The target is cytidine deaminase, an enzyme that converts cytidine to uridine.

Target sequence: MGKLMSLTDADCEKLLAAAVQASAHAYAPYSRYKVGAALLSADGRIFSGCNVENENIGSGICAERTAVVKAISEGATNFVACAVACATDFRCYPCGLCRQFLSEFGAGLIIIVREENGYSIKTIGELLPKP

The binder is a 120-residue nanobody whose binding loops are CDR1, CDR2 and CDR3.

Starting sequence: QVQLQESGGGLVQAGGSLRLSCAASGSDGVILSFGWYRQAPGKEREQVAGIHILGSTNYADSVKGRFTISRDNDTVYLQMNSLKPEDTAVYYCAADIANLGDRFREDRYWGQGTQVTVSS

Predicted complex (target, then binder):
């Protein structure tokens, strides 16, 4: 993915910063693992989300899904990129359920995560196991 | 298919102003950026201005302070003030459009161009 003409380093850093800010609001009493996400829609809006855990495993929601349901509820349905951040870790990739959920909106959706020196970009399709 | 339609070119006296418009249509993808380019006879095409999806802009040194790019949805504009004979060229609109199907693809599309002529 080293050939992006249109999402600049500044754009990616802006999304990552928004994801970090969102992670501070996470409700994660069971894992203590706080995650934030920042979703860029085609109209230029950014929708942030954080994980919200539940004692019952199936009732929780990840940061990425929180961002998507917020965006859909506000009428934004076409997405370009999703930055994901854990407050203290690098390479905070979406979990398997979130990868599957995000793939509904296009396998080409760009996932941006922090590296030790900068960030990395992969598509959601690159992050899914092959059937 | 993607079509880019420029308008607003013409003949103007030095020191005058023109506003170019470019409307994009027929795209299923996401327009990540617009750019204005120009090509004078015998010269290479050069970018004069660009605008990105999050609103950042860039300009060639030769037009800074005189030209302003702006965007409204699928239409991009170039306001050209204090025009000089050296600005005479065919001006092209370009759009970088991402398709997010089974993989990320980004392609550049071009308009047919509009002539700007600045007389002294």
């Amino acid at each position: 993915m080293g050939k992006l003409m249109s999402l600049t380093d500044a754009d990616c850093e802006k999304l990552l910063a928004a994801a970090v800010q969102a992670s501070a609001h996470a409700y994660a009493p069971y894992s203590r693992y706080k995650v934030g996400a920042a979703l860029l829609s085609a109209d230029g809006r950014i929708f942030s989300g954080c994980n919200v855990e539940n004692e019952n495993i199936g009732s929780g929601i990840c940061a990425e899904r929180t961002a998507v349901v917020k965006a859909i509820s506000e009428g934004a349905t076409n997405f370009v990129a999703c930055a994901v951040a854990c407050a203290t870790d690098f390479r905070c990739y979406p979990c398997g359920l979130c990868r599957q959920f995000l793939s509904e909106f296009g396998a080409g959706l760009i996932i941006i995560v922090r590296e030790e020196n900068g960030y990395s970009i992969k598509t959601i399709g690159e992050l899914l196991p092959k059937p | 298919q993607v079509q880019l339609q420029e308008s607003g070119g013409g003949l103007v006296q030095a020191g005058g102003s023109l506003r170019l418009s470019c409307a994009a249509s027929g795209s299923d993808g996401v327009i990540l950026s617009f750019g204005w380019y120009r090509q004078a006879p015998g010269k290479e095409r050069e970018q004069v201005a660009g605008i990105h999806i999050l609103g950042s802009t860039n300009y060639a040194d030769s037009v800074k302070g005189r030209f302003t790019i702006s965007r409204d949805n699928d239409t991009v504009y170039l306001q050209m003030n204090s025009l000089k004979p050296e600005d005479t060229a065919v001006y092209y609109c370009a759009a970088d459009i991402a398709n997010l199907g089974d993989r990320f693809r980004e392609d550049r599309y071009w308009g047919q161009g509009t002539q700007v002529t600045v007389s002294s």

The site combines the target's N-terminal stretch and the helix after it with strands and loops around Leu40, Val80 and Gly108. Residues are numbered sequentially along each chain, without an antibody numbering scheme. All structures and effects on binding here come from a computer model, and none from an experiment. Each mutant is built on and compared with the working design, the best so far.

## Mutant 1: V30N and L100V

What happens with V30N in CDR1 and L100V in CDR3? The pair is predicted to boost binding greatly and enters the working design. The starting nanobody has no reliable placement on the target, whereas Val100 now rests against the target's Gly106, Gly108 and Leu109. Asn30 only grazes target Ala42 and Asn78. The compact valine may suit this glycine-rich loop, but neither swap is tested alone.

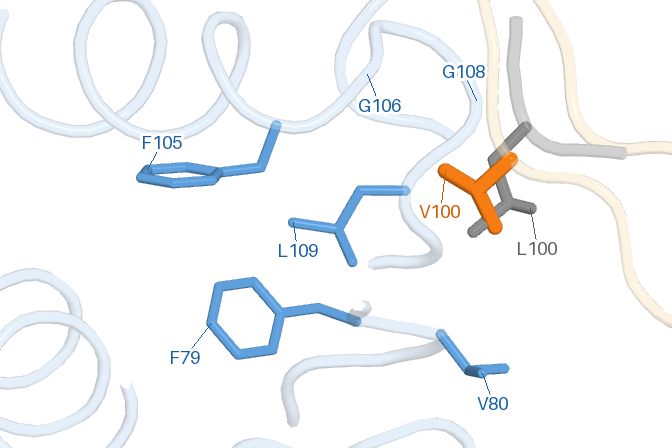
L100V near target Gly106, Gly108 and Leu109, with the old side chain gray, the new one orange and target residues blue. Dashes in these pictures mark polar contacts in a single prediction; the text counts only contacts that most of the models share.

## Mutant 2: S33K, H52W and I53L

How does S33K in CDR1 fare with H52W and I53L in CDR2? Together they are predicted to diminish binding. The binder's His52 hydrogen-bonds to the backbone of target Ser6, while the bulkier Trp52 bonds to that of Met5. Leu53 keeps isoleucine's contact with target Gly44 but loses Leu40, and Lys33, like the serine, hardly meets the target. The binder may have shifted, though no single swap can be blamed.

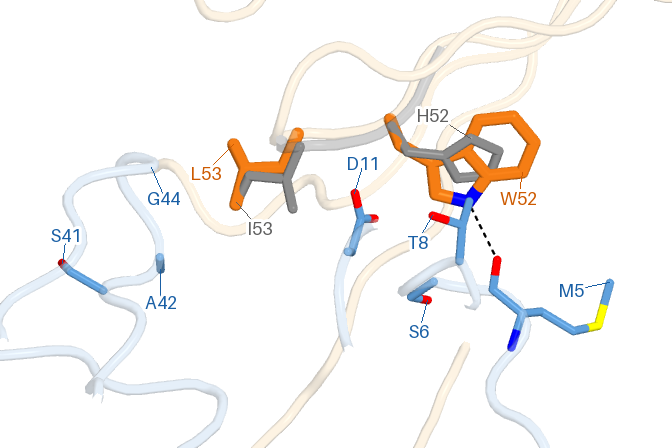
H52W and I53L near target Met5, Ser6, Thr8 and Gly44.

## Mutant 3: F104I

What does F104I do in CDR3? It is predicted to diminish binding sharply. The binder's Phe104 lies against target Leu4, Val80, Gly108 and Ile110, but with isoleucine the model finds no dependable pose. Both side chains are hydrophobic, so this patch probably needs the reach and flat face of a ring.

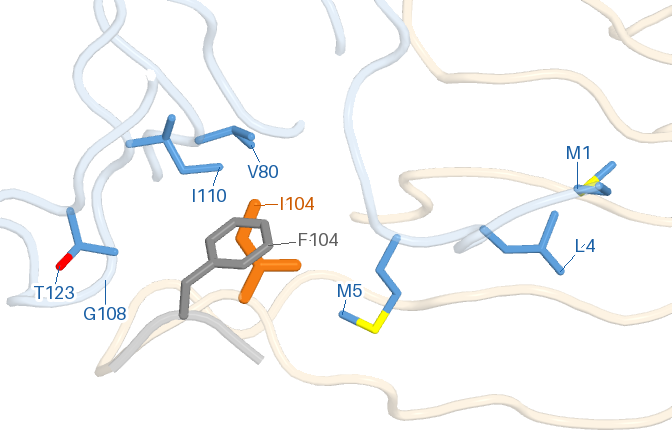
F104I near target Leu4, Val80, Gly108 and Ile110.

## Mutant 4: E106T

And E106T, further along CDR3? A steep drop in binding is predicted. The binder's Glu106 lies against target Met5 and hydrogen-bonds to the backbones of Met5 and Ser6 and to the Ser6 side chain. Threonine, short and uncharged, probably cannot make that network, and the placement becomes uncertain.

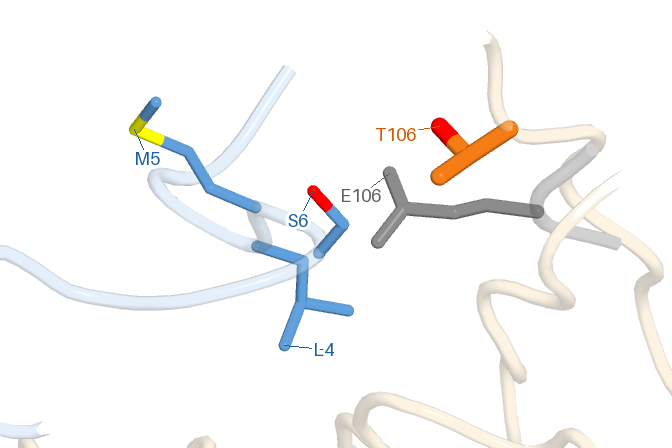
E106T beside target Leu4, Met5 and Ser6.

## Mutant 5: N30V, D102E and F104Y

What comes of N30V in CDR1 with D102E and F104Y in CDR3? This combination is predicted to boost binding, and all three swaps join the working design. The restored Val30 sits against target Ala42 and Val80, a nonpolar surface that plausibly suits it better than asparagine. Tyr104 keeps a ring on target Gly108 and Ile110, trading Leu4 and Val80 for Met5. Glu102 stays as peripheral as the aspartate.

Elsewhere, the binder's Leu32 gains contact with target Leu7, its Asp96 hydrogen-bonds to target Ser6, and its Asp28 forms a backbone hydrogen bond to target Asn78. Glu106 loses its bond to the target's Met5 backbone. The credit cannot be divided among the swaps.

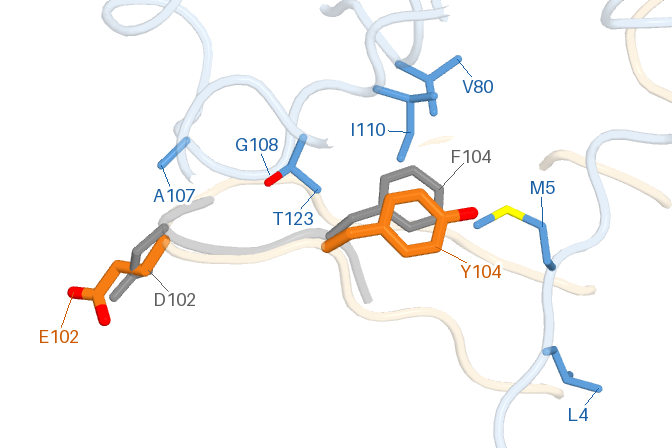
F104Y and D102E near target Met5, Ala107, Gly108 and Ile110.

## Mutant 6: L32N

What is the effect of L32N in CDR1? The model expects it to diminish binding severely. The binder's Leu32 nestles against target Ser6, Leu7 and Val80. Asparagine is similar in size but polar, probably a poor match for this largely oily spot, and no reliable pose emerges.

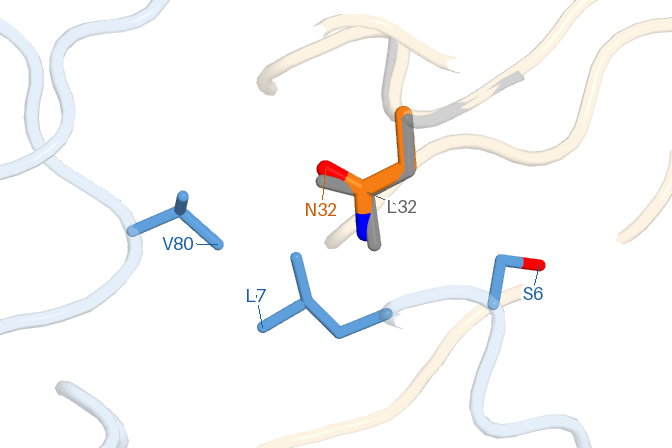
L32N laid onto the earlier design's pose, near target Ser6, Leu7 and Val80.

## Mutant 7: I53N and G101I

How about I53N in CDR2 with G101I in CDR3? Predicted binding falls heavily. The binder's Ile53 covers target Leu40 and Gly44, and its Gly101 makes backbone-to-backbone hydrogen bonds with target Ala107 and Gly108. Lost hydrophobic contact or a crowded backbone could each explain why the mutant has no settled placement.

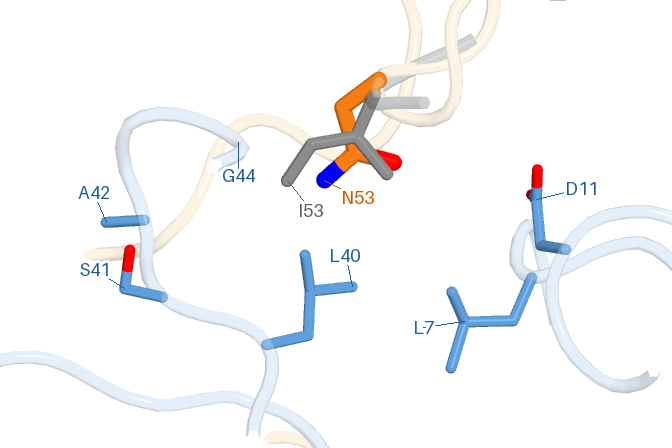
I53N laid onto the earlier design's pose, near target Leu40 and Gly44.

## Mutant 8: G29R and V100T

What follows from G29R in CDR1 and V100T in CDR3? They are predicted to diminish binding greatly, leaving the pose in doubt. The binder's Val100 touches target Val80, Gly108 and Leu109 while its backbone bonds to Ala107 and Gly108. Threonine keeps the shape but brings a hydroxyl to a nonpolar surface. Arginine adds bulk where Gly29 skims target Asn78, so either swap may be responsible.

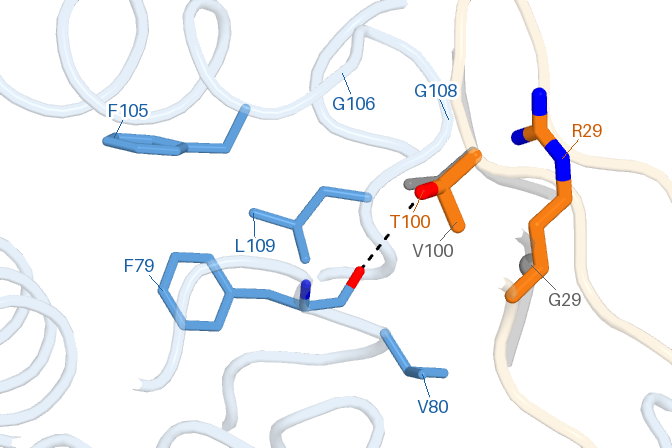
V100T and G29R, with target Val80, Gly108 and Leu109 among the residues drawn.

## Mutant 9: L54F, E102D and Y104G

Where does L54F in CDR2 lead when joined by E102D and Y104G in CDR3? It leads to a large predicted loss of binding and no trustworthy pose. The binder's Leu54 fits among target Asp11, Lys14, Leu15, Leu40 and Ile46, where phenylalanine may be too bulky. Glycine strips away the Tyr104 ring, another likely cost, while Glu102 has little contact to lose. These effects cannot be separated here.

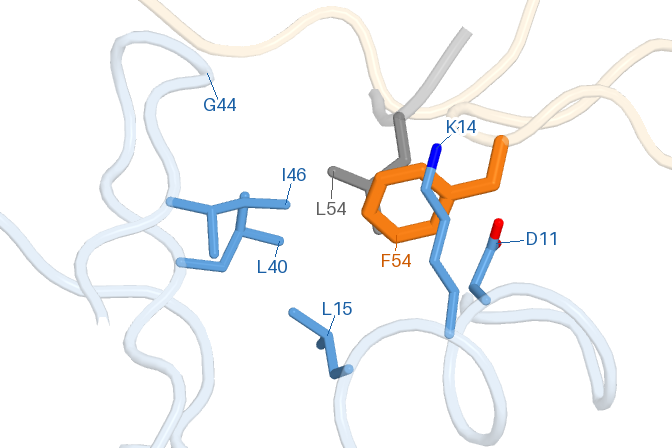
L54F near target Asp11, Lys14, Leu15, Leu40 and Ile46.

## Mutant 10: L54I

What does L54I do by itself in CDR2? It is predicted to diminish binding. Isoleucine touches the same target residues as leucine, and the binder's Asp96 gains packing against target Ser6. However, its Ile53 loses target Leu40 and its Asp28 loses the bond to target Asn78. Branching closer to the backbone may nudge the binder out of position.

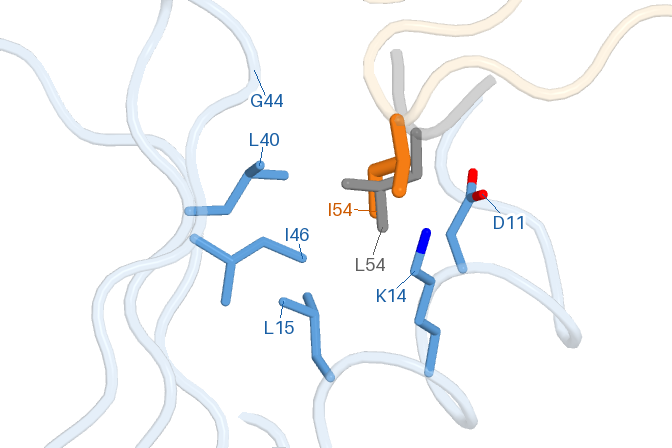
L54I among target Asp11, Lys14, Leu15, Leu40 and Ile46.

## Mutant 11: V100R and Y104N

How do V100R and Y104N perform together in CDR3? Binding is predicted to diminish drastically. The binder's Val100 and Tyr104 both lie against target Gly108 and nearby hydrophobic residues. A long, charged arginine and a small, polar asparagine seem ill suited to replace them, and the model cannot place this double mutant with confidence.

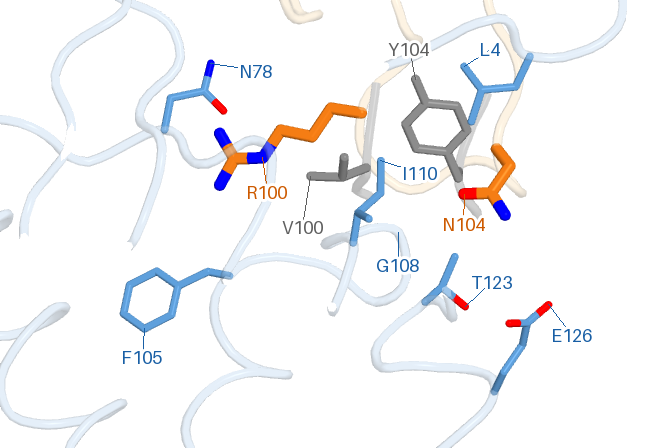
V100R and Y104N near target Phe105, Gly108 and Ile110.

## Mutant 12: R108M

What about R108M in CDR3? This swap is predicted to diminish binding sharply. The binder's Arg108 has no lasting target contact, whereas methionine reaches target Met1. Meanwhile, the hydrogen bonds from binder Asp28 and Asp96 disappear, and Tyr104 loses target Met5. Arginine may help shape CDR3, but its contacts do not explain the result.

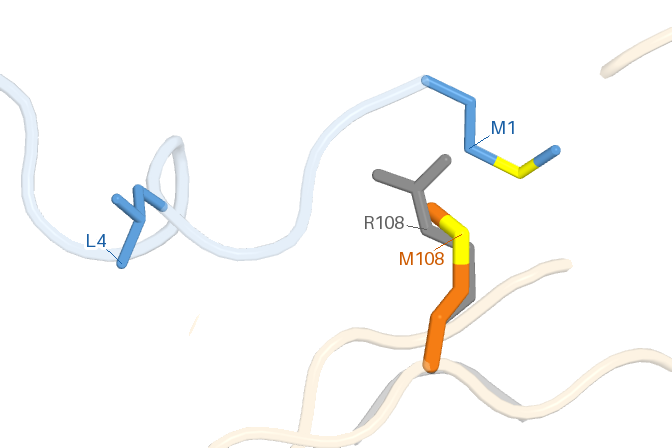
R108M near target Met1 and Leu4.

## Mutant 13: S33L

What does S33L bring to CDR1? It is predicted to boost binding and becomes part of the working design. The binder's Ser33 only brushes target Ser6, while leucine settles against it, probably filling a gap. Length alone seems insufficient, since lysine here made little contact in mutant 2, albeit alongside other swaps.

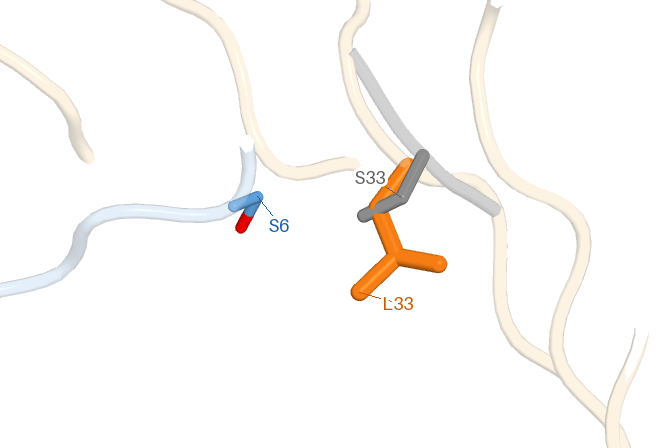
S33L beside target Ser6.

## Mutant 14: I53L and D96F

What results from I53L in CDR2 with D96F in CDR3? The pair is predicted to diminish binding greatly. Leu53 retains the contacts with target Leu40 and Gly44, but Phe96 cannot replace aspartate's hydrogen bond to target Ser6 and scarcely reaches it. The binder's Leu54 also loses target Lys14, and its Glu106 loses target Leu4. The missing bond is a plausible cause, though I53L may contribute.

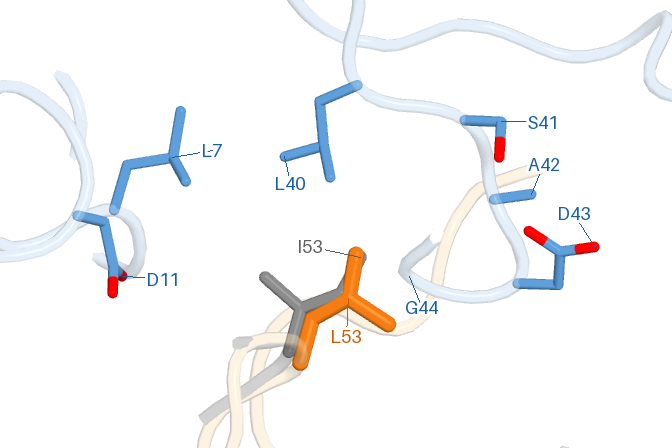
I53L near target Leu40 and Gly44.

## Mutant 15: L32E

How does L32E play out in CDR1? A major loss of binding is predicted, with no clear pose. Glutamate would put a charge where the binder's Leu32 meets target Ser6, Leu7 and Val80. Together with L32N, this suggests that the position needs a nonpolar side chain.

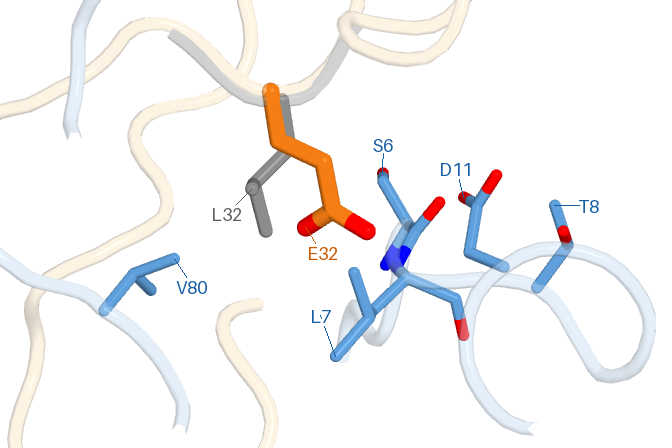
L32E laid onto the earlier design's pose, near target Ser6, Leu7 and Val80.

## Mutant 16: Y104A

What does Y104A do in CDR3? The model expects it to diminish binding steeply and offers no reliable placement. Alanine probably cannot span target Met5, Gly108 and Ile110 as the binder's Tyr104 does. Of the residues tried here, only phenylalanine and tyrosine appear in well-defined complexes.

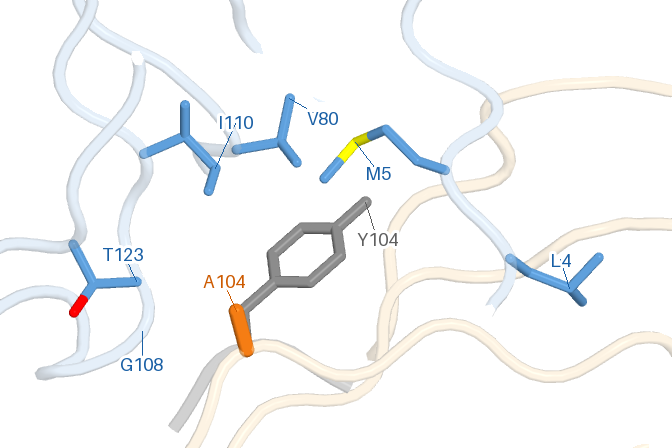
Y104A laid onto the earlier design's pose, near target Met5, Gly108 and Ile110.

## What this target wants

The best design overall is mutant 13, which differs from the start by S33L, L100V, D102E and F104Y. Its interface is modelled with confidence, and it is predicted to bind far better than the starting nanobody.

Final sequence: QVQLQESGGGLVQAGGSLRLSCAASGSDGVILLFGWYRQAPGKEREQVAGIHILGSTNYADSVKGRFTISRDNDTVYLQMNSLKPEDTAVYYCAADIANVGERYREDRYWGQGTQVTVSS

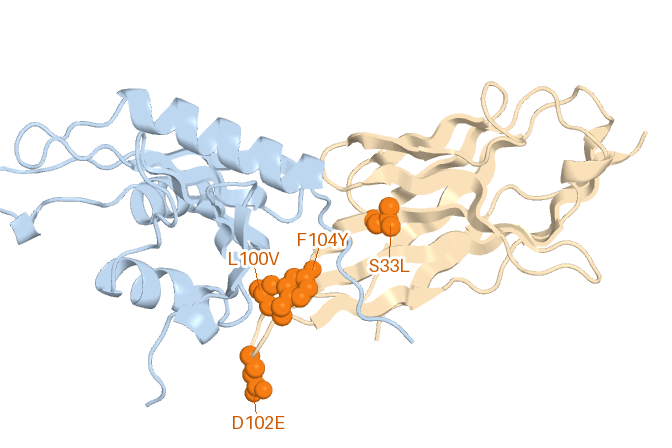
The final complex, with the target pale blue, the binder pale orange and side chains that differ from the start as orange spheres.

The predictions favor well-fitted hydrophobic side chains on the binder: Leu32 against target Leu7 and Val80, Leu33 against target Ser6, Leu54 near target Leu40 and Ile46, and an aromatic ring at 104 over target Gly108 and Ile110. The favored design also has Val30, Ile53 and Val100 on nonpolar surfaces, with the backbone of Val100 and Gly101 bonded to the target's Ala107–Gly108 loop, although these positions are never tested singly. Around target Ser6, it uses hydrogen bonds from Glu106, His52 and Asp96, with the clearest evidence for Glu106.

The predictions argue against polar or charged residues at binder position 32, losing the ring at 104, shortening Glu106, and even exchanging Leu54 for isoleucine. They also favor keeping the binder's Arg108, despite its lack of steady contact with the target.